# Fitting a nanobody to a helical face of FliJ

A helical surface offers a binder no deep pocket to fill. The site on the flagellar protein FliJ considered here mixes small alanines and serines, nonpolar leucines and a valine, a histidine, and charged arginine and aspartate side chains. The chemical problem was to cover this uneven surface closely while accommodating its polar groups. All structures and binding effects described here were computed, not measured.

Target sequence: MAGRGNLSALALINDIKQHELDMIGVELSALRAQQDDFARQRQALSDSAARESAESTSDMRVYLHAYLSSVDRQRQGLLVESDKLSAQIEVLEEKLFDTFRESKTTRTVLARAQANVDLEAQRAEYAELDDVSRAMSFQKGALF

Starting nanobody sequence: EVQLVESGGGLVQAGGSLRLSCVASGIILSEHVMAWYRQPPGNERDWVATIFGSIAVYADSVKGRFTVSRDNAKNTLYLQMNSLEPEDTATYYCWDYNSGIWGQGTLVTVSS

Computed backbone of the complex, before any changes:
Amino acid sequence: MAGRGNLSALALINDIKQHELDMIGVELSALRAQQDDFARQRQALSDSAARESAESTSDMRVYLHAYLSSVDRQRQGLLVESDKLSAQIEVLEEKLFDTFRESKTTRTVLARAQANVDLEAQRAEYAELDDVSRAMSFQKGALF
Amino acid sequence: EVQLVESGGGLVQAGGSLRLSCVASGIILSEHVMAWYRQPPGNERDWVATIFGSIAVYADSVKGRFTVSRDNAKNTLYLQMNSLEPEDTATYYCWDYNSGIWGQGTLVTVSS
């Protein structure tokens, strides 16, 4: 009976760890997708800068300088935000590894606890069968 | 007065590399929109690359092979040209978009 209480607690802890792994995975996927989007935006700005540079004339000198200044600021802002995401991803990756190790430990302890409960149940079943067998043999002998 | 002086041109075999330099005076090169252009023999002047701030952009024909950069301490613009092809044969010019001043050019010849 004591083993059942411990087994339930271990199973709950294992379930919590599995949910935690899933949550971290979802968050990592979202951060990586956002980082990819920032990269696409930076590329679009570079493509526009190339196009404007190729098409520029001397009469448009003030326009191109002002335009490239704006593109540069926007690209730098996206890079800063991307770096923040990289730092967050690194923290979450470390947390993922740590949680995975804890989950593996919990699964090992849970498996060992379950095996012990199963073994004790098997021993109790064999003991009962032996008792029944002996009782049946004693009953037959008493007929006689 | 703004002056731009290119150097580093020469004869190189296909597949080779060259680095062109453009030394600027009369301007602070890092504050200007700077570009490289080239004029192949018998053809019009073509845009090659532009640099301003963190922006470096290239014509499709040189993308991946050429790299524009600058050294602010030397007030010098560079064009690193790798994997050169005979089609890259041209006089290369440094251009200060803000002042409208061109350099005198440096000839690059790529032999097959």

Residues are numbered sequentially along each chain, without an antibody numbering scheme. Each trial was built on the current lead, the best design up to that point, and compared with it.

## The CDR3 loop and the base of CDR2

The first trial changed the binder's Asn98 to Glu, at a CDR3 position that only grazed the target's Arg61 and His65. With this replacement, the target was predicted to find the nanobody an essentially unchanged partner. Glu98 hydrogen-bonded to Arg61 through its backbone, and both leaned on and hydrogen-bonded to His65. These contacts brought no clear gain, so Asn98 stayed.

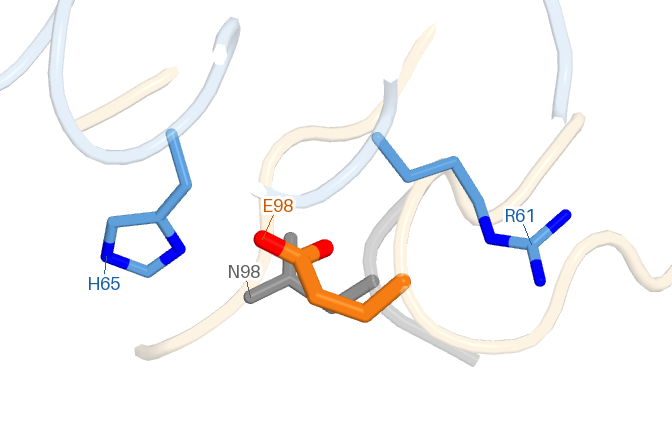
Asn98 to Glu beside the target's Arg61 and His65, with the old side chain in gray, the new one in orange and target residues in blue. Here and below, any dashes link polar atoms that lie close in one sampled model; only those that persist from model to model count as bonds in the text.

In CDR2, the binder's Thr50 rested against the target's Ser53, and trial 2 changed Thr50 to Val. In the model, this variant engaged the target far less strongly than the current lead did. No reliable binding arrangement emerged. Valine has nearly the shape of threonine but carries a methyl in place of the hydroxyl, suggesting that a polar group mattered next to the serine.

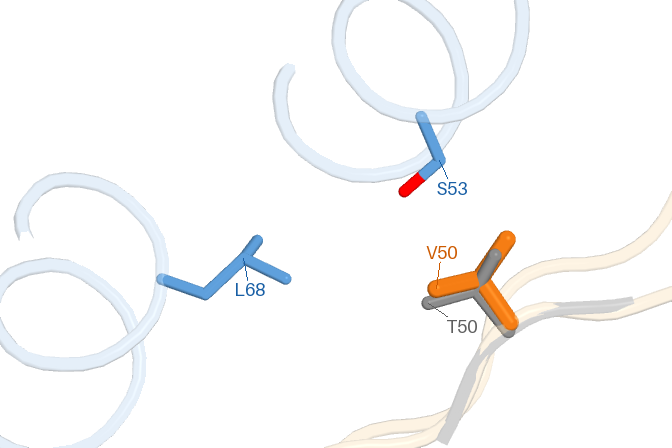
Thr50 to Val, overlaid on the earlier pose, with the target's Ser53 and Leu68.

Consider next Tyr97 to Lys. This CDR3 tyrosine lay against the target's Ser56, Met60, Arg61 and Leu64, hydrogen-bonding to Ser56 and to the backbone of Thr57, Met60 and Arg61. The replacement hurt predicted binding badly, and the variant could not be placed with confidence. A positive charge probably sat poorly between Arg61 and the nonpolar Leu64.

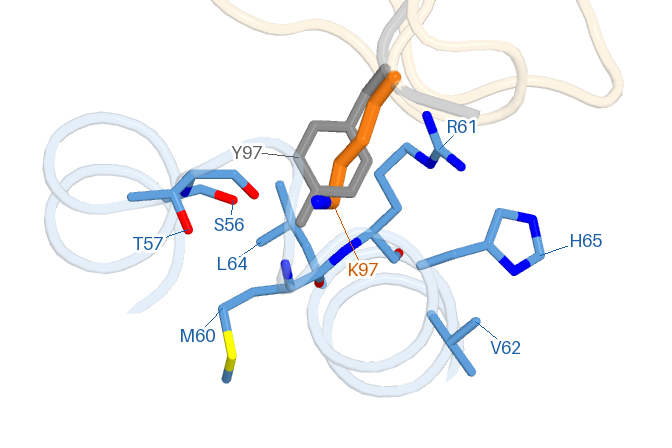
Tyr97 to Lys, overlaid on the earlier pose, with target residues including Ser56, Met60, Arg61 and Leu64.

Trial 4 combined Asn98 to Trp with Ser99 to Glu in CDR3. Both original residues lightly brushed the target's Arg61, and Asn98 also His65. It seemed from the prediction that this variant bound far less strongly than the current lead. Its position on the target was uncertain. The bulky indole may have crowded the loop, but the two effects could not be separated.

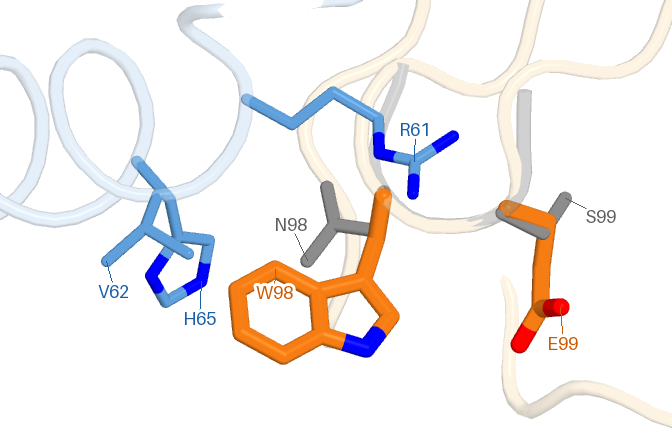
Asn98 to Trp and Ser99 to Glu, overlaid on the earlier pose, with the target's Arg61, Val62 and His65.

Trial 5 paired Tyr97 to Lys with Ser99 to His, altering the binder's broad contact from Ser56 to Leu64 of the target and its faint one with Arg61. With both engineered in, the target was expected to find the nanobody a much looser partner. Again no dependable pose appeared. Lys97 alone had already done this, so the trial showed only that His99 did not rescue it.

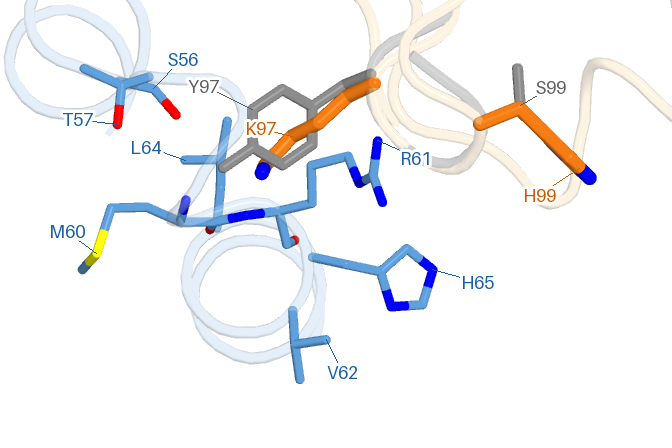
Tyr97 to Lys and Ser99 to His, overlaid on the earlier pose, with target residues including Ser56, Arg61 and Leu64.

Trial 6 changed the binder's Asn98 to His, again at the fringe of the target's Arg61 and His65. The variant was computed to engage the target less strongly than the current lead did. His98 made a backbone hydrogen bond to Arg61 and lay against His65, much as glutamate had, but without hydrogen-bonding to His65. A rigid ring may have adapted less well here than asparagine or glutamate.

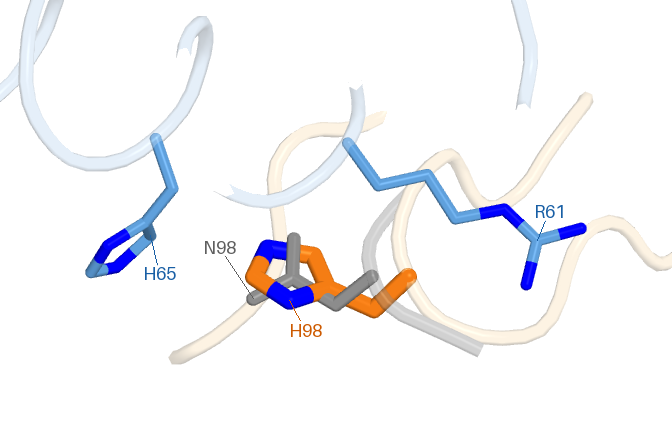
Asn98 to His beside the target's Arg61 and His65.

Take now Val57 to Ala together with Tyr97 to Leu. Val57, in CDR2, covered the target's Ala49 and Ala50, while Tyr97 spanned the stretch from Ser56 to Leu64. The pair hurt predicted binding, and the model gave no trustworthy pose. Alanine may have been too short to reach the target's alanines, but neither replacement could be blamed individually. The starting design remained the current lead.

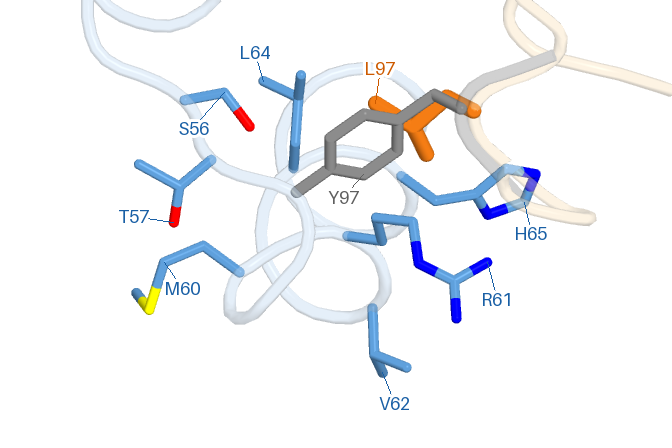
Tyr97 to Leu with target residues including Ser56, Met60, Arg61 and Leu64.

## CDR1 and CDR2 along the helices

Trial 8 combined Val33 to Ile in CDR1 with Ile55 to Trp in CDR2. Val33 had touched the target's His65 and Leu68, and Ile55 its Leu68, Val71 and Asp72. This variant appeared, by prediction, to bind more strongly than the current lead, and both replacements were carried forward.

Ile33 now met Leu68 and Ser69. Trp55 reached across Ser46, Val71 and Arg75 and hydrogen-bonded to Asp72, a natural role for an indole, with its broad face and NH donor. Elsewhere, the binder's Phe52 traded His65 and Ser69 for Asp72, its Trp95 reached Arg61, its Tyr97 reached His65, and its Thr50 lost touch with Ser53. This trial alone could not divide the credit between the replacements.

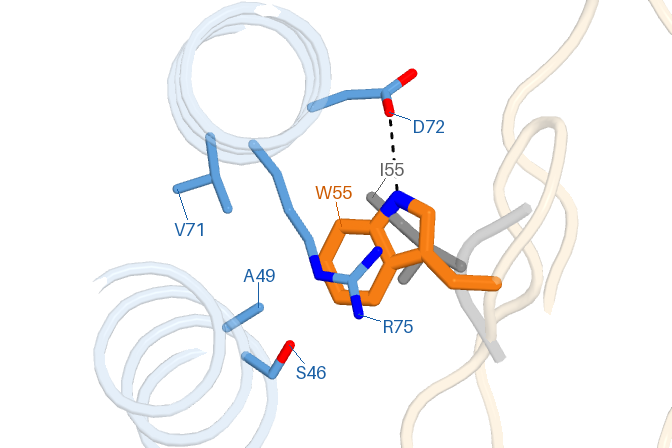
Ile55 to Trp, with the old binder overlaid on the new pose, near the target's Ser46, Val71, Asp72 and Arg75.

Trial 9 changed the binder's Trp55 to Val, removing the ring that met the target's Ser46, Val71, Asp72 and Arg75. Given this replacement, the target was predicted to find the nanobody a far looser partner. The model settled on no convincing complex. Valine was presumably too small to span the patch, and its side chain could not hydrogen-bond to Asp72.

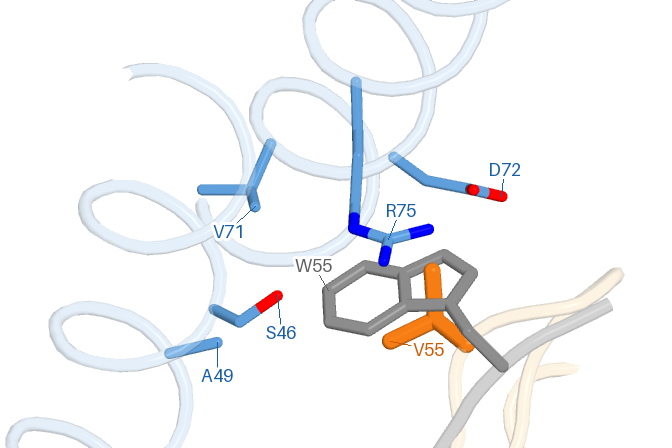
Trp55 to Val, overlaid on the earlier pose, with the target's Ser46, Val71, Asp72 and Arg75.

Trial 10 made Ile33 to Val and Val57 to Leu. In the current lead, Ile33 touched the target's Leu68 and Ser69, and Val57 its Ser46 and Ala50. The modelled variant engaged the target far less strongly than the current lead did. The binder shifted, with Val33 against His65 and Leu68, and Leu57 against Ala49 alone. Its Trp55 lost the hydrogen bond to Asp72, while its Phe52 left Asp72 and its Trp95 left Arg61. The longer leucine may have displaced CDR2, although the change at position 33 could also have contributed.

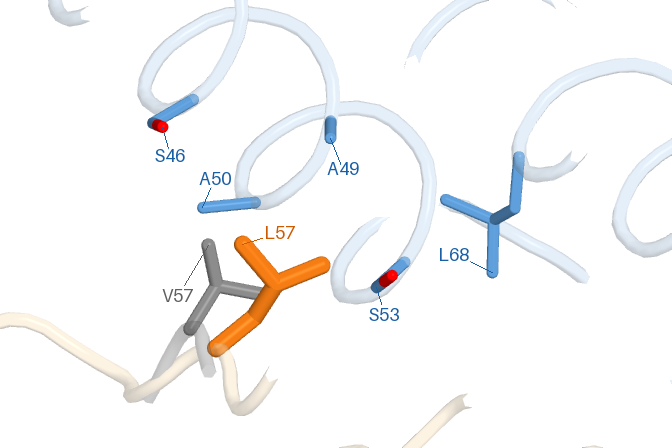
Val57 to Leu with target residues including Ser46, Ala49 and Ala50.

Now consider Trp55 to Leu, at the binder position that bridged the target's Ser46, Val71 and Arg75 and bonded to Asp72. It hurt predicted binding severely. Leu55 still touched Val71 and Arg75, but neither reached Ser46 nor bonded to Asp72, and the binder's Phe52 and Trp95 lost Asp72 and Arg61, respectively. Together with the valine result, this suggested that nonpolar character was insufficient, and that the indole's reach, its hydrogen bond or both mattered. Trp55 stayed.

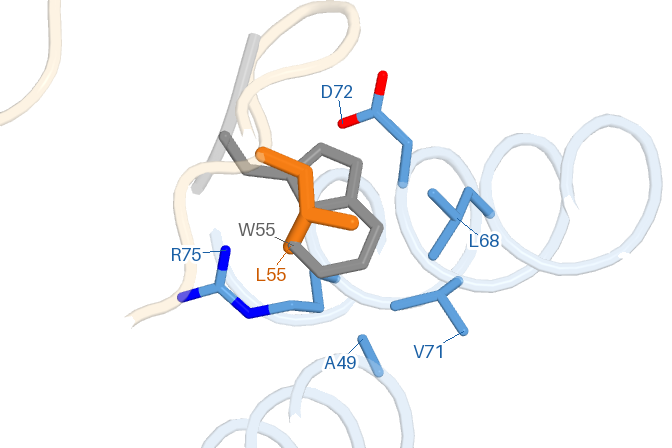
Trp55 to Leu, with the old binder overlaid on the new pose, near the target's Val71, Asp72 and Arg75.

## Around the target's Leu64, His65 and Leu68

Trial 12 changed the binder's Tyr97 to Val. By now the tyrosine lay against the target's Leu64, His65 and Leu68, without its original hydrogen bonds. It seemed from the model that the variant bound more strongly than the current lead, which it therefore replaced.

Val97 kept contact with Leu64 and His65 and formed a backbone hydrogen bond to Arg61. The binder's Asn98 also gained a backbone bond to Arg61, its Trp95 reached Leu64, and its Thr50 hydrogen-bonded to Ser53, although its Ile33 left Ser69 and its Trp102 left Arg61. A compact, uncharged side chain probably let CDR3 settle closer to the helix.

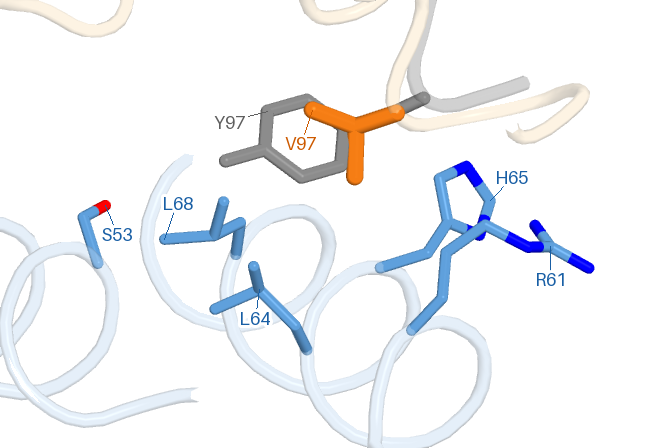
Tyr97 to Val with target residues including Arg61, Leu64, His65 and Leu68.

Trial 13 changed Phe52 to Trp, enlarging the CDR2 ring that lay against the target's Leu68 and Asp72. With this replacement, the target was expected to find the nanobody a much looser partner. Trp52 touched the same residues, so the contacts did not explain the loss. Phe52 was retained.

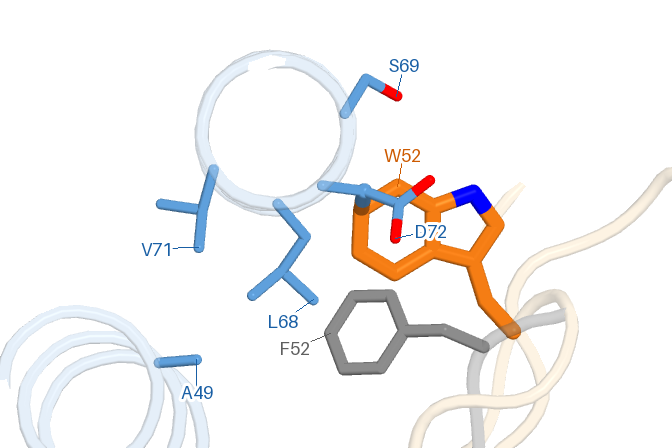
Phe52 to Trp with target residues including Leu68 and Asp72.

Trial 14 revisited Asn98 to Glu. The binder's asparagine now rested on and hydrogen-bonded to the target's His65, while its backbone bonded to Arg61. The variant was predicted to engage the target about as strongly as the current lead did. Glu98 kept the backbone bond and the packing, but the hydrogen bond to His65 disappeared, as did that from the binder's Val97 to Arg61. Those bonds were apparently dispensable or compensated, and Asn98 stayed.

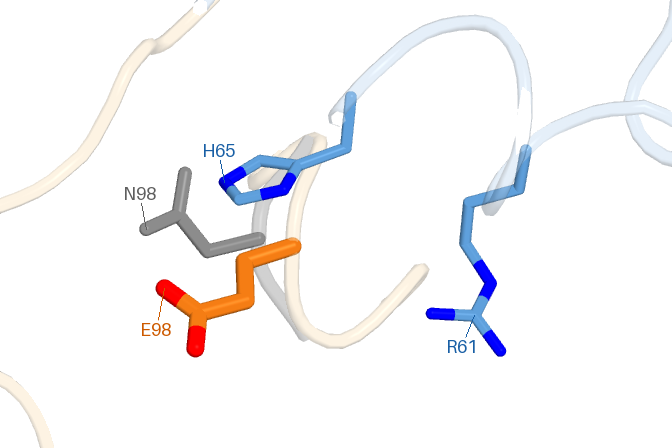
Asn98 to Glu beside the target's Arg61 and His65.

Consider Trp55 to Ile with Val97 to Tyr, which restored two of the binder's starting residues. Trp55 had met the target's Ser46, Val71, Asp72 and Arg75, and Val97 its Arg61, Leu64 and His65. The combination hurt predicted binding greatly. Ile55 touched Leu68, Val71 and Asp72 without hydrogen-bonding, while Tyr97 lay against Ser56 and Leu64 and kept the backbone bond to Arg61. The binder's Thr50 lost its hydrogen bond to Ser53. The two effects were not separated, but Ile33, still present, evidently could not sustain the earlier gains alone.

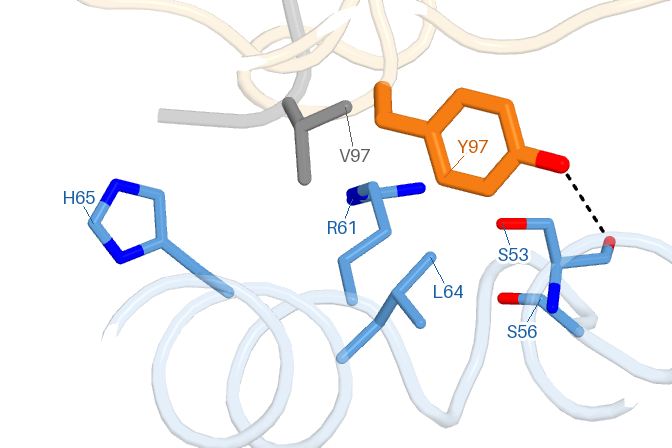
Val97 to Tyr with target residues including Ser56, Arg61, Leu64 and His65.

## The interface as a whole

The best design came from trial 12 and carried Val33 to Ile, Ile55 to Trp and Tyr97 to Val. It was predicted to bind far better than the starting nanobody, with moderate confidence in the modelled interface.

Final sequence: EVQLVESGGGLVQAGGSLRLSCVASGIILSEHIMAWYRQPPGNERDWVATIFGSWAVYADSVKGRFTVSRDNAKNTLYLQMNSLEPEDTATYYCWDVNSGIWGQGTLVTVSS

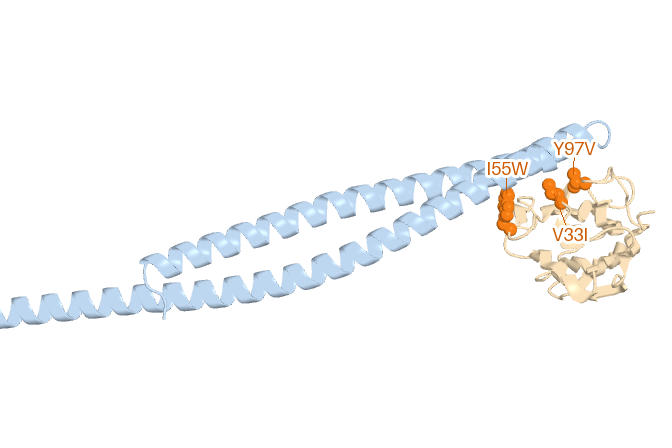
The whole final complex, with the target in pale blue, the binder in pale orange and side chains that differ from the start as orange spheres.

At CDR2, the predictions favored tryptophan at binder position 55, spanning the target's Ser46, Val71 and Arg75 and bonding to Asp72. They preferred phenylalanine at 52, against Leu68 and Asp72, and threonine at 50, offering a hydroxyl to Ser53. The binder's Val57 and framework Trp47 covered the small residues around the target's Ala50, and its Ile33 met Leu68, but none of these was tested alone.

At CDR3, the predictions favored a compact nonpolar valine at binder position 97, against the target's Leu64 and His65, with the untested Trp95 alongside. Position 98 accepted asparagine or glutamate, whose backbone could bond to the target's Arg61.

The predictions argued against smaller aliphatic residues at binder position 55, valine at 50, tryptophan at 52, lysine at 97 and histidine at 98. Tryptophan at 98, and alanine or leucine at 57, were also suspect, though each was tried only in combination.